Researcher: The target is a flavodoxin-like domain-containing protein: MDYQGKKCLIAYFSHAGMNYVSGKIVDLPVGNTERAAQMLRLFTGGDLFHIRTASVYPNDYQEVVKIAKKEKADNARPVLERDIDSIDDYDVIFLGYPNWCGTMPMALWTFLENHDFTDKTIYPFCTHEGSGVGHSLEDIHALCPTAKLGKSLALLGTTIEDAEDDIRRWLRD

The starting binder is an antibody Fv: VH: QVQLVQSGAEVKKPGASVKVSCKASGYTFTDYYMNWVRQAPGQGLEWMGEISRGGRFKYYDEKFQGRVTMTRDTSISTAYMELSRLRSDDTAVYYCARTLVDSYFSADYWGQGTTVTVSS VL: DIQMTQSPSFLSASVGDRVTITCRASQSINKWLAWYQQKPEKAPKRLIYKASTLASGVPSRFSGSGSGTEFTLTISSLQPEDFATYYCQQALNIHLTFGQGTKLEIK

Here is the predicted structure of the unmutated complex.
């Protein structure tokens, strides 16, 4: 992985609060994708950008799932609370997201469509509870055809606290 | 040699603002994050926030959100922290401190400190 | 947020003593912890980062250990210049949190 000596952006979507983890619904004060992004910052020195929607997702897990499914079915572009004004200064984009409905959350479509990733390298990292990356890599490629899509990392949310070695190995490869 | 040289002491009245400067030398200014940490008399260290290497991202502690503004001017290698609507409990020494990925975001160099006194 | 608690808050010791200061995190911070020394009216000076890595120019009598939630700073043979206040600091997330400090005084 060719990120050393380069300017890195760590752009991620993460949902704190009530989440499905290890067969149970639990309250996460920090979402699993955000934990992974924080480790990446420690190892790469990249700038963190938390992709947030303008409309707040409800705390109830089943309502979030219902909204996520509708957003995917409608091919929605949820409005972002704020966006960065430019990614031109970054050579490498670490793109982080949970697997929602077999791909990335629709907020990622909004973010990816708003910026030009020509000549950027995108390294996806996806958190999941057993479904892996789903269709997300194909979706990123379709949205960013002029970017180099680098090696992805799939991280099990149940064991996110133990993911340091997986992340370090991923960065070395 | 790495140096962080801060602006001089300030005496302010409640409700005013203060802007502290931190001039860097001896290293590539844009390679490092800049942090601001304060210390009230007889108290411990309190982190206020961090500004990214290029100045694009600013991460403030919740306690200071809405009152603090951090900026940096790369043309003169200087970082700034501005605190508004000052109160007597903002009386403290304010430090700048740089961080880097190589030190796992520990602060390897600190400014000498700027005493800000808020009194009526 | 991650809280950092040091013990003891103050410690009285003699030159030549072995001194241990502890720091406890409210949740696991793995090894992402630093130790600082601060003398009166001076800026803090970094001693240790990544829990156990000695910073450049710091005497070898200083050492750090621990991981997860429990960390120690040890001074193997206390010197006159070591009387100061010591702080731990977590660096796992952007919100750098300091312990409340441990003041080390001459007995």
């Amino acid at each position: 992985m060719d990120y050393q000596g380069k300017k890195c952006l760590i752009a991620y979507f993460s949902h704190a609060g009530m989440n499905y983890v290890s067969g149970k619904i639990v309250d996460l004060p920090v979402g699993n994708t955000e934990r992974a992004a924080q480790m990446l910052r420690l190892f790469t020195g990249g700038d963190l950008f938390h992709i947030r929607t303008a409309s707040v997702y409800p705390n109830d897990y089943q309502e979030v799932v219902k909204i996520a499914k509708k957003e995917k079915a409608d091919n929605a572009r949820p409005v972002l609370e704020r966006d960065i004004d430019s990614i031109d200064d970054y050579d490498v984009i670490f793109l982080g997201y949970p697997n929602w409905c077999g791909t990335m959350p629709m907020a990622l479509w909004t973010f990816l469509e708003n910026h030009d990733f020509t000549d950027k390298t995108i390294y996806p990292f996806c958190t999941h509870e057993g479904s892996g990356v789903g269709h997300s890599l194909e979706d990123i490629h379709a949205l960013c055809p002029t970017a180099k899509l680098g090696k992805s990392l799939a991280l099990l949310g149940t064991t996110i606290e133990d993911a340091e070695d997986d992340i370090r190995r991923w960065l070395r490869d | 040699q790495v140096q962080l040289v801060q602006s001089g002491a300030e005496v302010k009245k409640p409700g005013a603002s203060v802007k502290v400067s931190c001039k860097a030398s001896g290293y590539t200014f844009t390679d490092y994050y800049m942090n601001w940490v304060r210390q009230a008399p007889g108290q411990g260290l309190e982190w206020m926030g961090e500004i990214s290497r290029g100045g694009r991202f600013k991460y403030y502690d919740e306690k200071f959100q809405g009152r603090v503004t951090m900026t940096r001017d790369t043309s003169i290698s200087t970082a700034y922290m501005e605190l508004s609507r000052l109160r007597s409990d903002d009386t403290a020494v304010y430090y700048c401190a740089r961080t880097l990925v190589d030190s796992y975001f520990s602060a390897d160099y600190w400014g000498q400190g700027t005493t800000v006194t808020v009194s009526s | 947020d991650i809280q950092m608690t040091q013990s003891p808050s103050f410690l009285s010791a003699s030159v030549g003593d072995r001194v241990t200061i502890t720091c406890r995190a409210s949740q696991s911070i793995n090894k992402w912890l630093a130790w600082y020394q601060q003398k009166p009216e001076k800026a803090p000076k970094r001693l240790i980062y990544k829990a156990s890595t000695l910073a450049s120019g710091v005497p070898s009598r200083f050492s750090g250990s621990g991981s997860g939630t429990e960390f120690t700073l040890t001074i193997s043979s206390l010197q006159p210049e070591d009387f100061a206040t010591y702080y731990c600091q977590q660096a796992l997330n952007i919100h750098l949190t300091f312990g409340q400090g441990t003041k080390l005084e001459i007995k």

Where do they meet?

Modeller: The structures and binding outcomes here are all computed predictions, not measurements. H: and L: mark the binder's heavy and light chains, each numbered sequentially, and target residues have no prefix.

The site centres on a helix bearing Q38 and R41 to T44, a turn at G45 and G46, and a strand from D47 to F49. H:Y33, H:R53 and H:Y59 hydrogen-bond to the backbone of the turn and strand, while H:F57 rests against the strand and H:F105 and L:W32 cover the helix. Salt bridges join H:E50 to R41, and H:R56 to D85 and D89.

Researcher: What would you expect from L:A91→N?

Modeller: Stronger binding, probably, and the replacement is carried forward. This CDR-L3 position only grazes L42 with either side chain, so the contacts don't explain the gain. Asparagine may help support the surrounding loops.

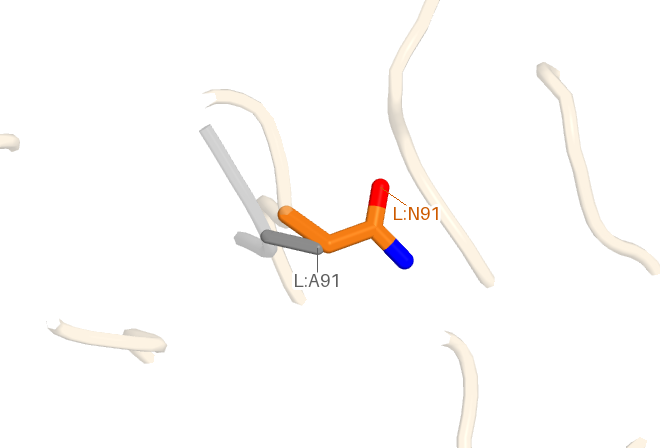
L:A91→N has no target residue near enough to draw; close-ups show the old side chain in gray, the new in orange and target residues in blue. Each close-up shows one of several predicted models, with close polar atoms joined by dashes; some don't hold up in repeat predictions, and the text doesn't count them.

Researcher: Would H:Y59→F compromise the binder's hold?

Modeller: Yes, it is predicted to weaken it greatly, so tyrosine stays. In CDR-H2, H:Y59 leans against L48 and hydrogen-bonds to its backbone. The mutant cannot be placed reliably on the target, but phenylalanine lacks the hydroxyl, which suggests that the bond matters.

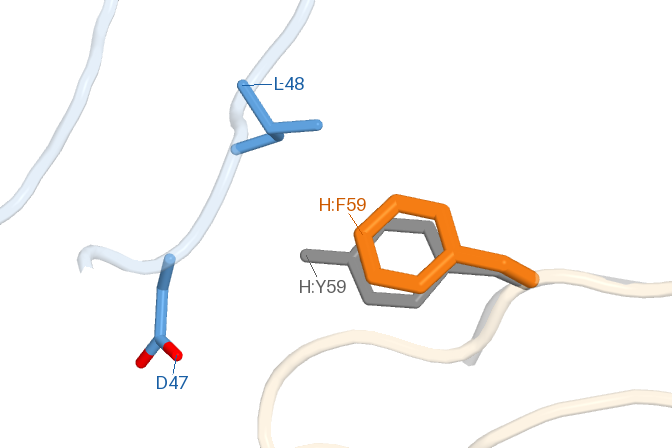
H:Y59→F is laid onto the earlier design's pose, beside D47 and L48.

Researcher: Does H:V101→H compromise recognition of the target?

Modeller: No, predicted recognition improves, and this becomes the best design so far. Valine in CDR-H3 contacts F43, T44 and G45 where the helix ends, while histidine contacts T44 and G45. A flat, polar ring may suit the exposed backbone there better, although no new hydrogen bond appears.

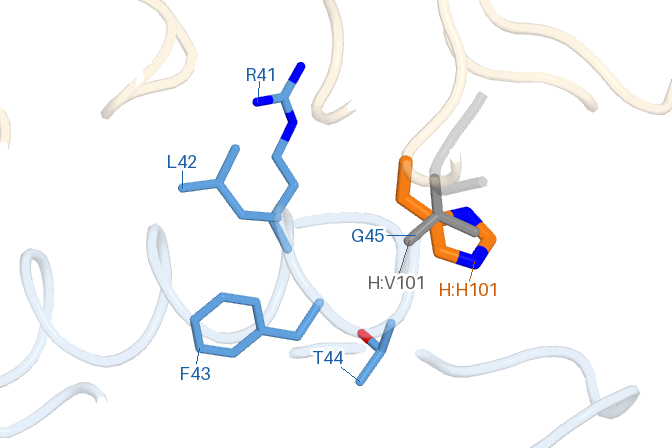
H:V101→H is shown with the target stretch from R41 to G45.

Researcher: How would you rate H:F57→Y?

Modeller: Very harmful to binding, most likely, and it is dropped. H:F57 in CDR-H2 nestles among L9, D47, F49 and I84, a largely hydrophobic patch. The tyrosine mutant has no dependable modelled arrangement. Its hydroxyl could crowd the patch or be buried without a partner.

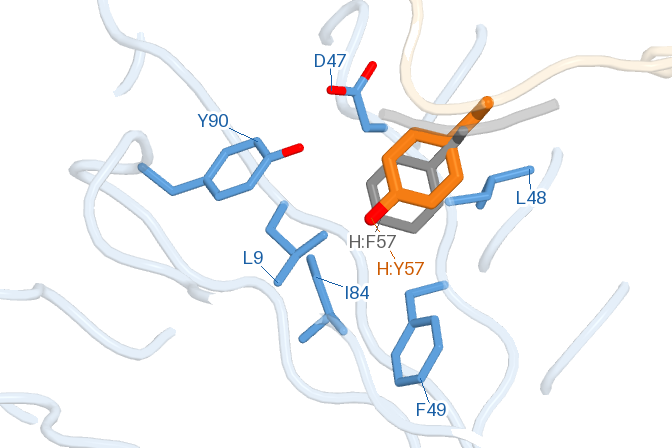
H:F57→Y is shown among L9, D47, L48, F49, I84 and Y90.

Researcher: Would H:R53→N hurt how the binder sticks?

Modeller: Yes, it's predicted to hurt badly, so arginine remains. From CDR-H2, arginine hydrogen-bonds to the G45 backbone, whereas the shorter asparagine merely brushes D47. H:Y33 also loses its bonds to G45 and G46, and L:N30 its bond to E164. A new bond from the L:S28 backbone to R35 apparently cannot compensate.

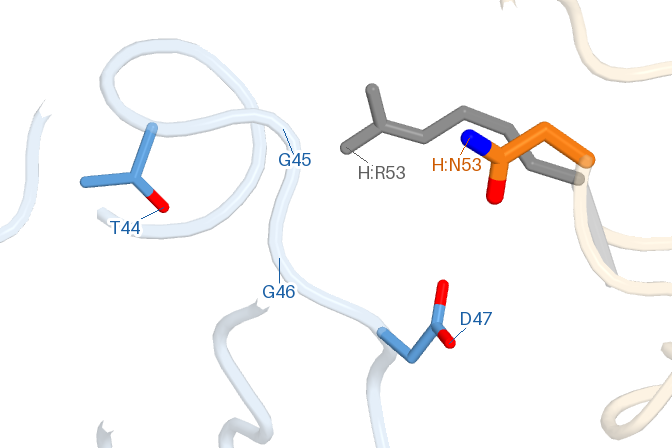
H:R53→N is shown beside T44, G45, G46 and D47.

Researcher: What is the impact of H:Y59→F now that H:H101 is present?

Modeller: Predicted binding strength again falls sharply, and tyrosine is retained. This time phenylalanine can be placed, but it makes no backbone bond and scarcely reaches L48. H:F105 also loses contact with G45, and L:N93 with Q38, so the hydroxyl may help seat the wider interface.

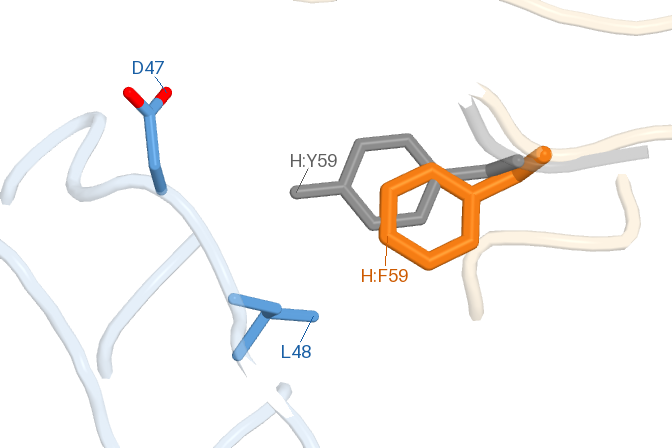
H:Y59→F is shown next to D47 and L48.

Researcher: What should I expect from L:W32→N?

Modeller: Weaker binding, likely, so it is not kept. The CDR-L1 tryptophan lies against L42 and F43. Asparagine only skims L42 and E164, and H:F105 loses its G45 contact. A small amide is presumably a poor cover for this hydrophobic face of the helix.

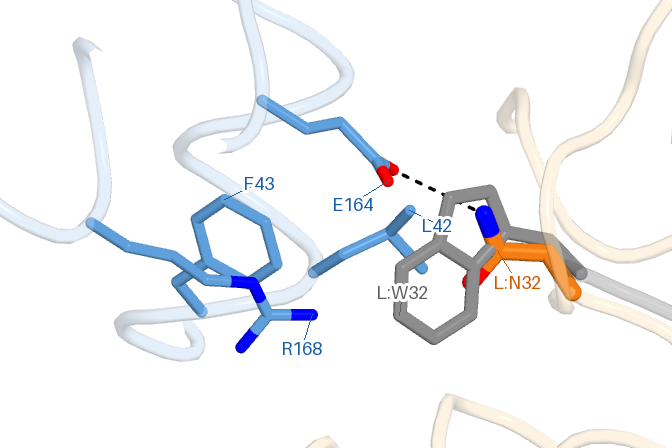
L:W32→N is shown with L42, F43, E164 and R168.

Researcher: Would H:F105→Q loosen the hold on the target?

Modeller: Yes, the predicted hold is far weaker, and phenylalanine stays. Its ring extends from CDR-H3 over R41, L42 and G45. The mutant's placement is too uncertain to read contacts from, but flexible, polar glutamine probably cannot replace that broad nonpolar surface.

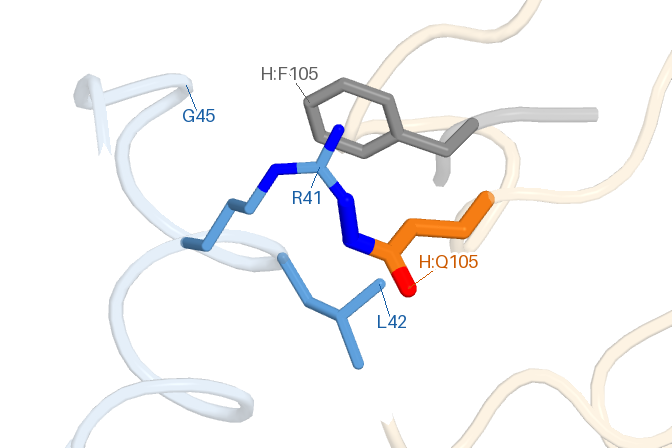
H:F105→Q is shown against R41, L42 and G45.

Researcher: Does L:N91→G compromise recognition?

Modeller: Yes, severely in the prediction, so asparagine remains. It has only marginal contact with L42, and the glycine mutant yields no trustworthy complex, so contacts offer little explanation. With asparagine ahead of both alanine and glycine, I infer that a side chain here steadies CDR-L3.

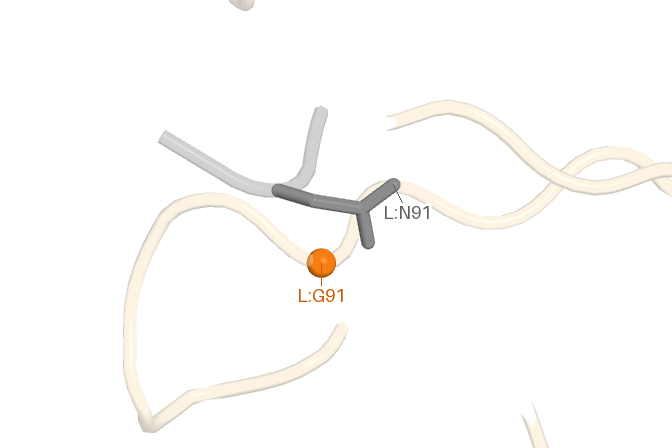
L:N91→G is shown with no target residue close enough to draw.

Researcher: How does H:R53→K rate?

Modeller: Neutral for binding, most likely, and the best design so far keeps arginine. Lysine makes the same hydrogen bond to the G45 backbone. Set beside the asparagine result, this suggests that the position needs a long, positively charged donor, and either residue serves.

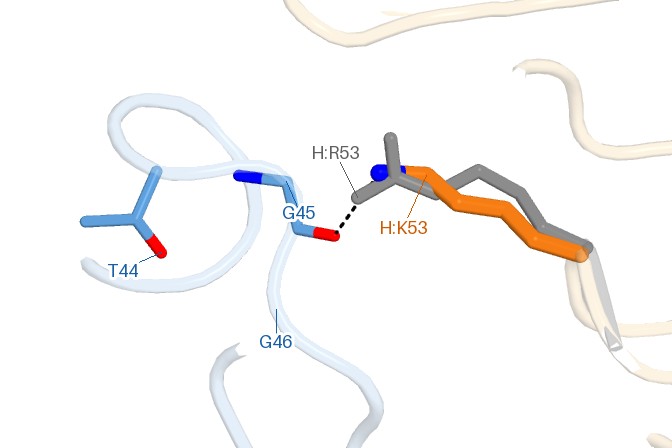
H:R53→K is shown beside T44, G45 and G46.

Researcher: Would H:S52→G hurt binding?

Modeller: Yes, it's predicted to hurt a great deal, so serine stays. This CDR-H2 residue hardly meets D47, and the mutant has no reliable placement, leaving the loss unexplained by contacts. Glycine's flexibility might unsettle the loop that presents H:R53, H:R56 and H:F57.

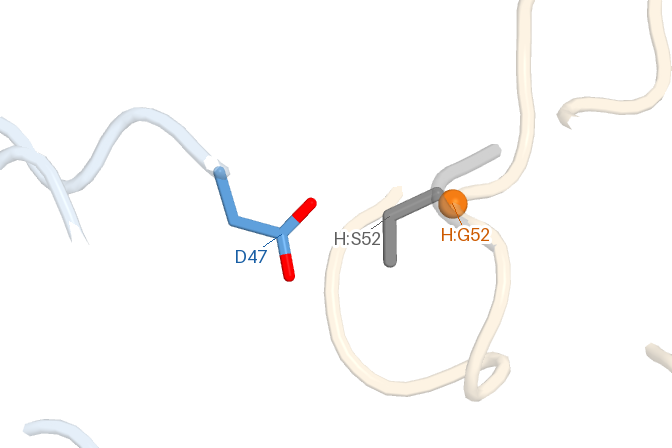
H:S52→G is shown near D47.

Researcher: What does H:H101→L do to binding strength?

Modeller: Computed binding strength drops steeply, and histidine is retained. Leucine keeps the T44 and G45 contacts and adds F43, much like the original valine, but H:Y33 loses its bond to the G46 backbone. Both aliphatic residues trail histidine, so shape or polarity seems to matter more here than added hydrophobic contact.

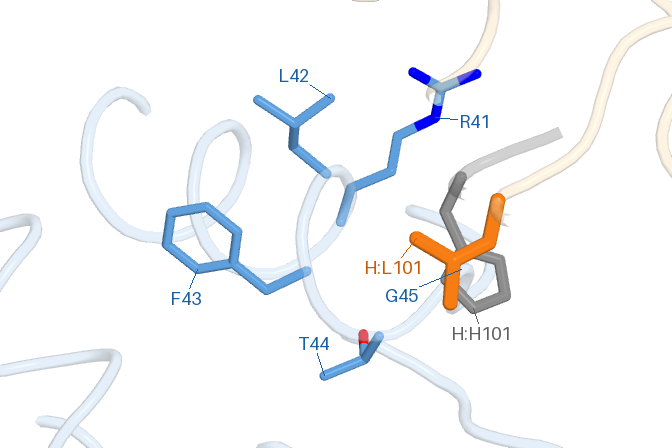
H:H101→L is shown with R41, L42, F43, T44 and G45.

Researcher: What would you expect if H:Y59→R were applied?

Modeller: Much weaker binding, likely, so it is set aside. Arginine preserves the hydrogen bond to the L48 backbone but loses tyrosine's close fit against that residue. The bonds from H:Y33 to G45 and G46, and from L:N30 to E164, also disappear. Taken with phenylalanine, this implies that ring and donor are needed together.

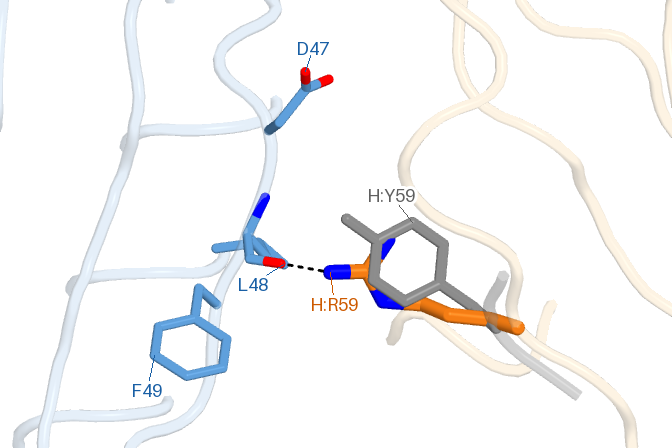
H:Y59→R is shown alongside D47, L48 and F49.

Researcher: Would H:Y104→F compromise the hold?

Modeller: Unlikely; the predicted hold stays about the same, and the replacement is not adopted. Tyrosine in CDR-H3 sits at the fringe of L42, F43 and R168, while phenylalanine settles against L42. This hydroxyl appears dispensable, and the closer contact brings no clear benefit.

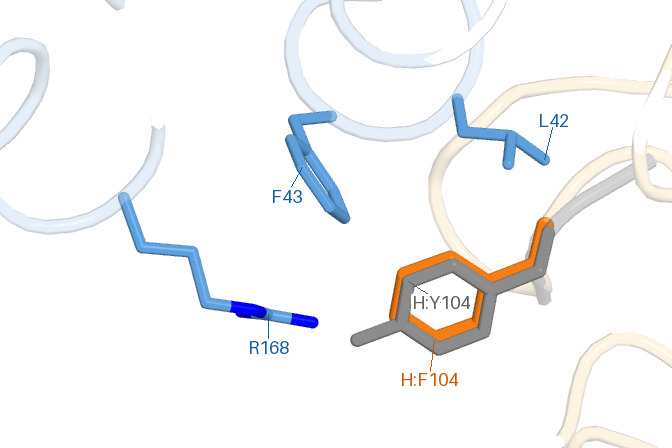
H:Y104→F is shown with L42, F43 and R168.

Researcher: Does L:N30→H affect recognition?

Modeller: Modelled recognition is essentially unchanged, so asparagine stays. In CDR-L1 it hydrogen-bonds to E164. Histidine instead rests against E161 and bonds to both its side chain and its backbone. One polar attachment seems to substitute for the other on this acidic stretch.

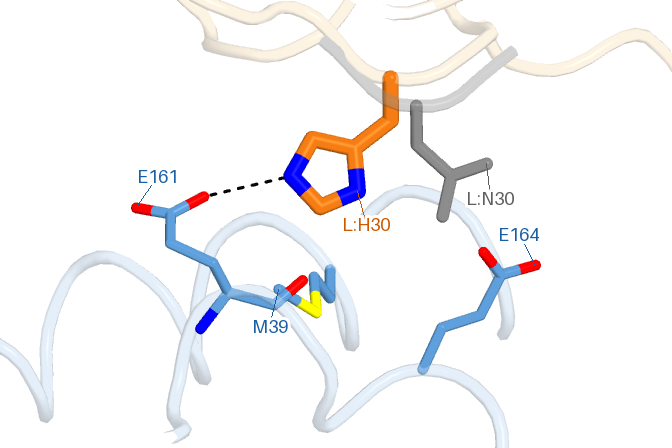
L:N30→H is shown near M39, E161 and E164.

Researcher: How would you rate L:N93→G?

Modeller: Beneficial for binding, most likely, and it is carried forward. Asparagine in CDR-L3 lies against Q38, which glycine hardly reaches. Elsewhere, H:H101 gains contact with F43 and L:L92 with R35, while L:N30 loses its E164 bond and L:I94 its R41 contact. Removing the side chain may let the binder settle better along the helix, though no single shift can take the credit.

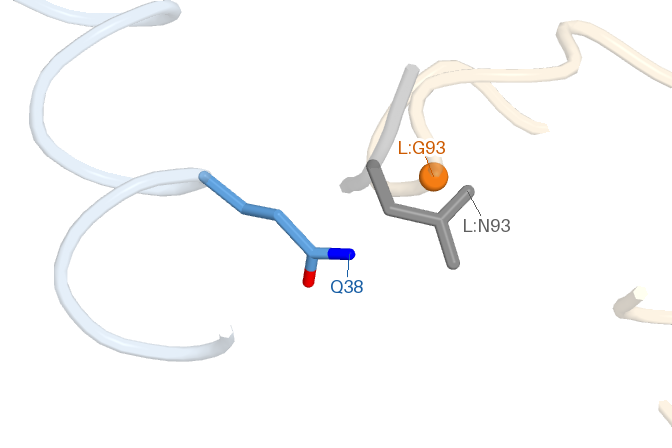
L:N93→G is shown beside Q38.

Researcher: Which design comes out best overall?

Modeller: The one with L:A91→N + H:V101→H + L:N93→G. It is predicted to bind far better than the start, and its interface is modelled with confidence.

Its sequence is: VH: QVQLVQSGAEVKKPGASVKVSCKASGYTFTDYYMNWVRQAPGQGLEWMGEISRGGRFKYYDEKFQGRVTMTRDTSISTAYMELSRLRSDDTAVYYCARTLHDSYFSADYWGQGTTVTVSS VL: DIQMTQSPSFLSASVGDRVTITCRASQSINKWLAWYQQKPEKAPKRLIYKASTLASGVPSRFSGSGSGTEFTLTISSLQPEDFATYYCQQNLGIHLTFGQGTKLEIK

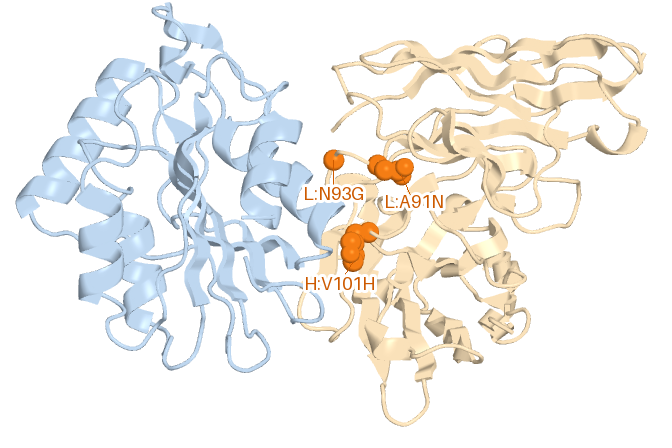
The whole final complex shows the target in pale blue and the binder in pale orange, with side chains that differ from the start as orange spheres.

Researcher: What does this target want from a binder?

Modeller: The predictions favor hydrogen-bond donors that reach the backbone of the turn and strand: H:Y33 for G45 and G46, arginine or lysine at H:53 for G45, and tyrosine at H:59 for L48. Around these they favor aromatic cover, with phenylalanine at H:57 against L9, F49 and I84, phenylalanine at H:105 over R41 and L42, and tryptophan at L:32 over L42 and F43.

The best design also pairs H:E50 with R41, H:R56 with D85 and D89, and L:K31 with E164, although no mutant directly tests those binder residues or H:Y33. Histidine is preferred at H:101, asparagine at L:91 and glycine at L:93, while H:104 tolerates phenylalanine and L:30 histidine.

The predictions argue against swapping the central aromatics for polar side chains, adding a hydroxyl at H:57, removing the one at H:59, shortening H:53 to asparagine or putting leucine at H:101. They also disfavor glycine at H:52 and L:91, where the side chains appear to matter despite making little contact with the target.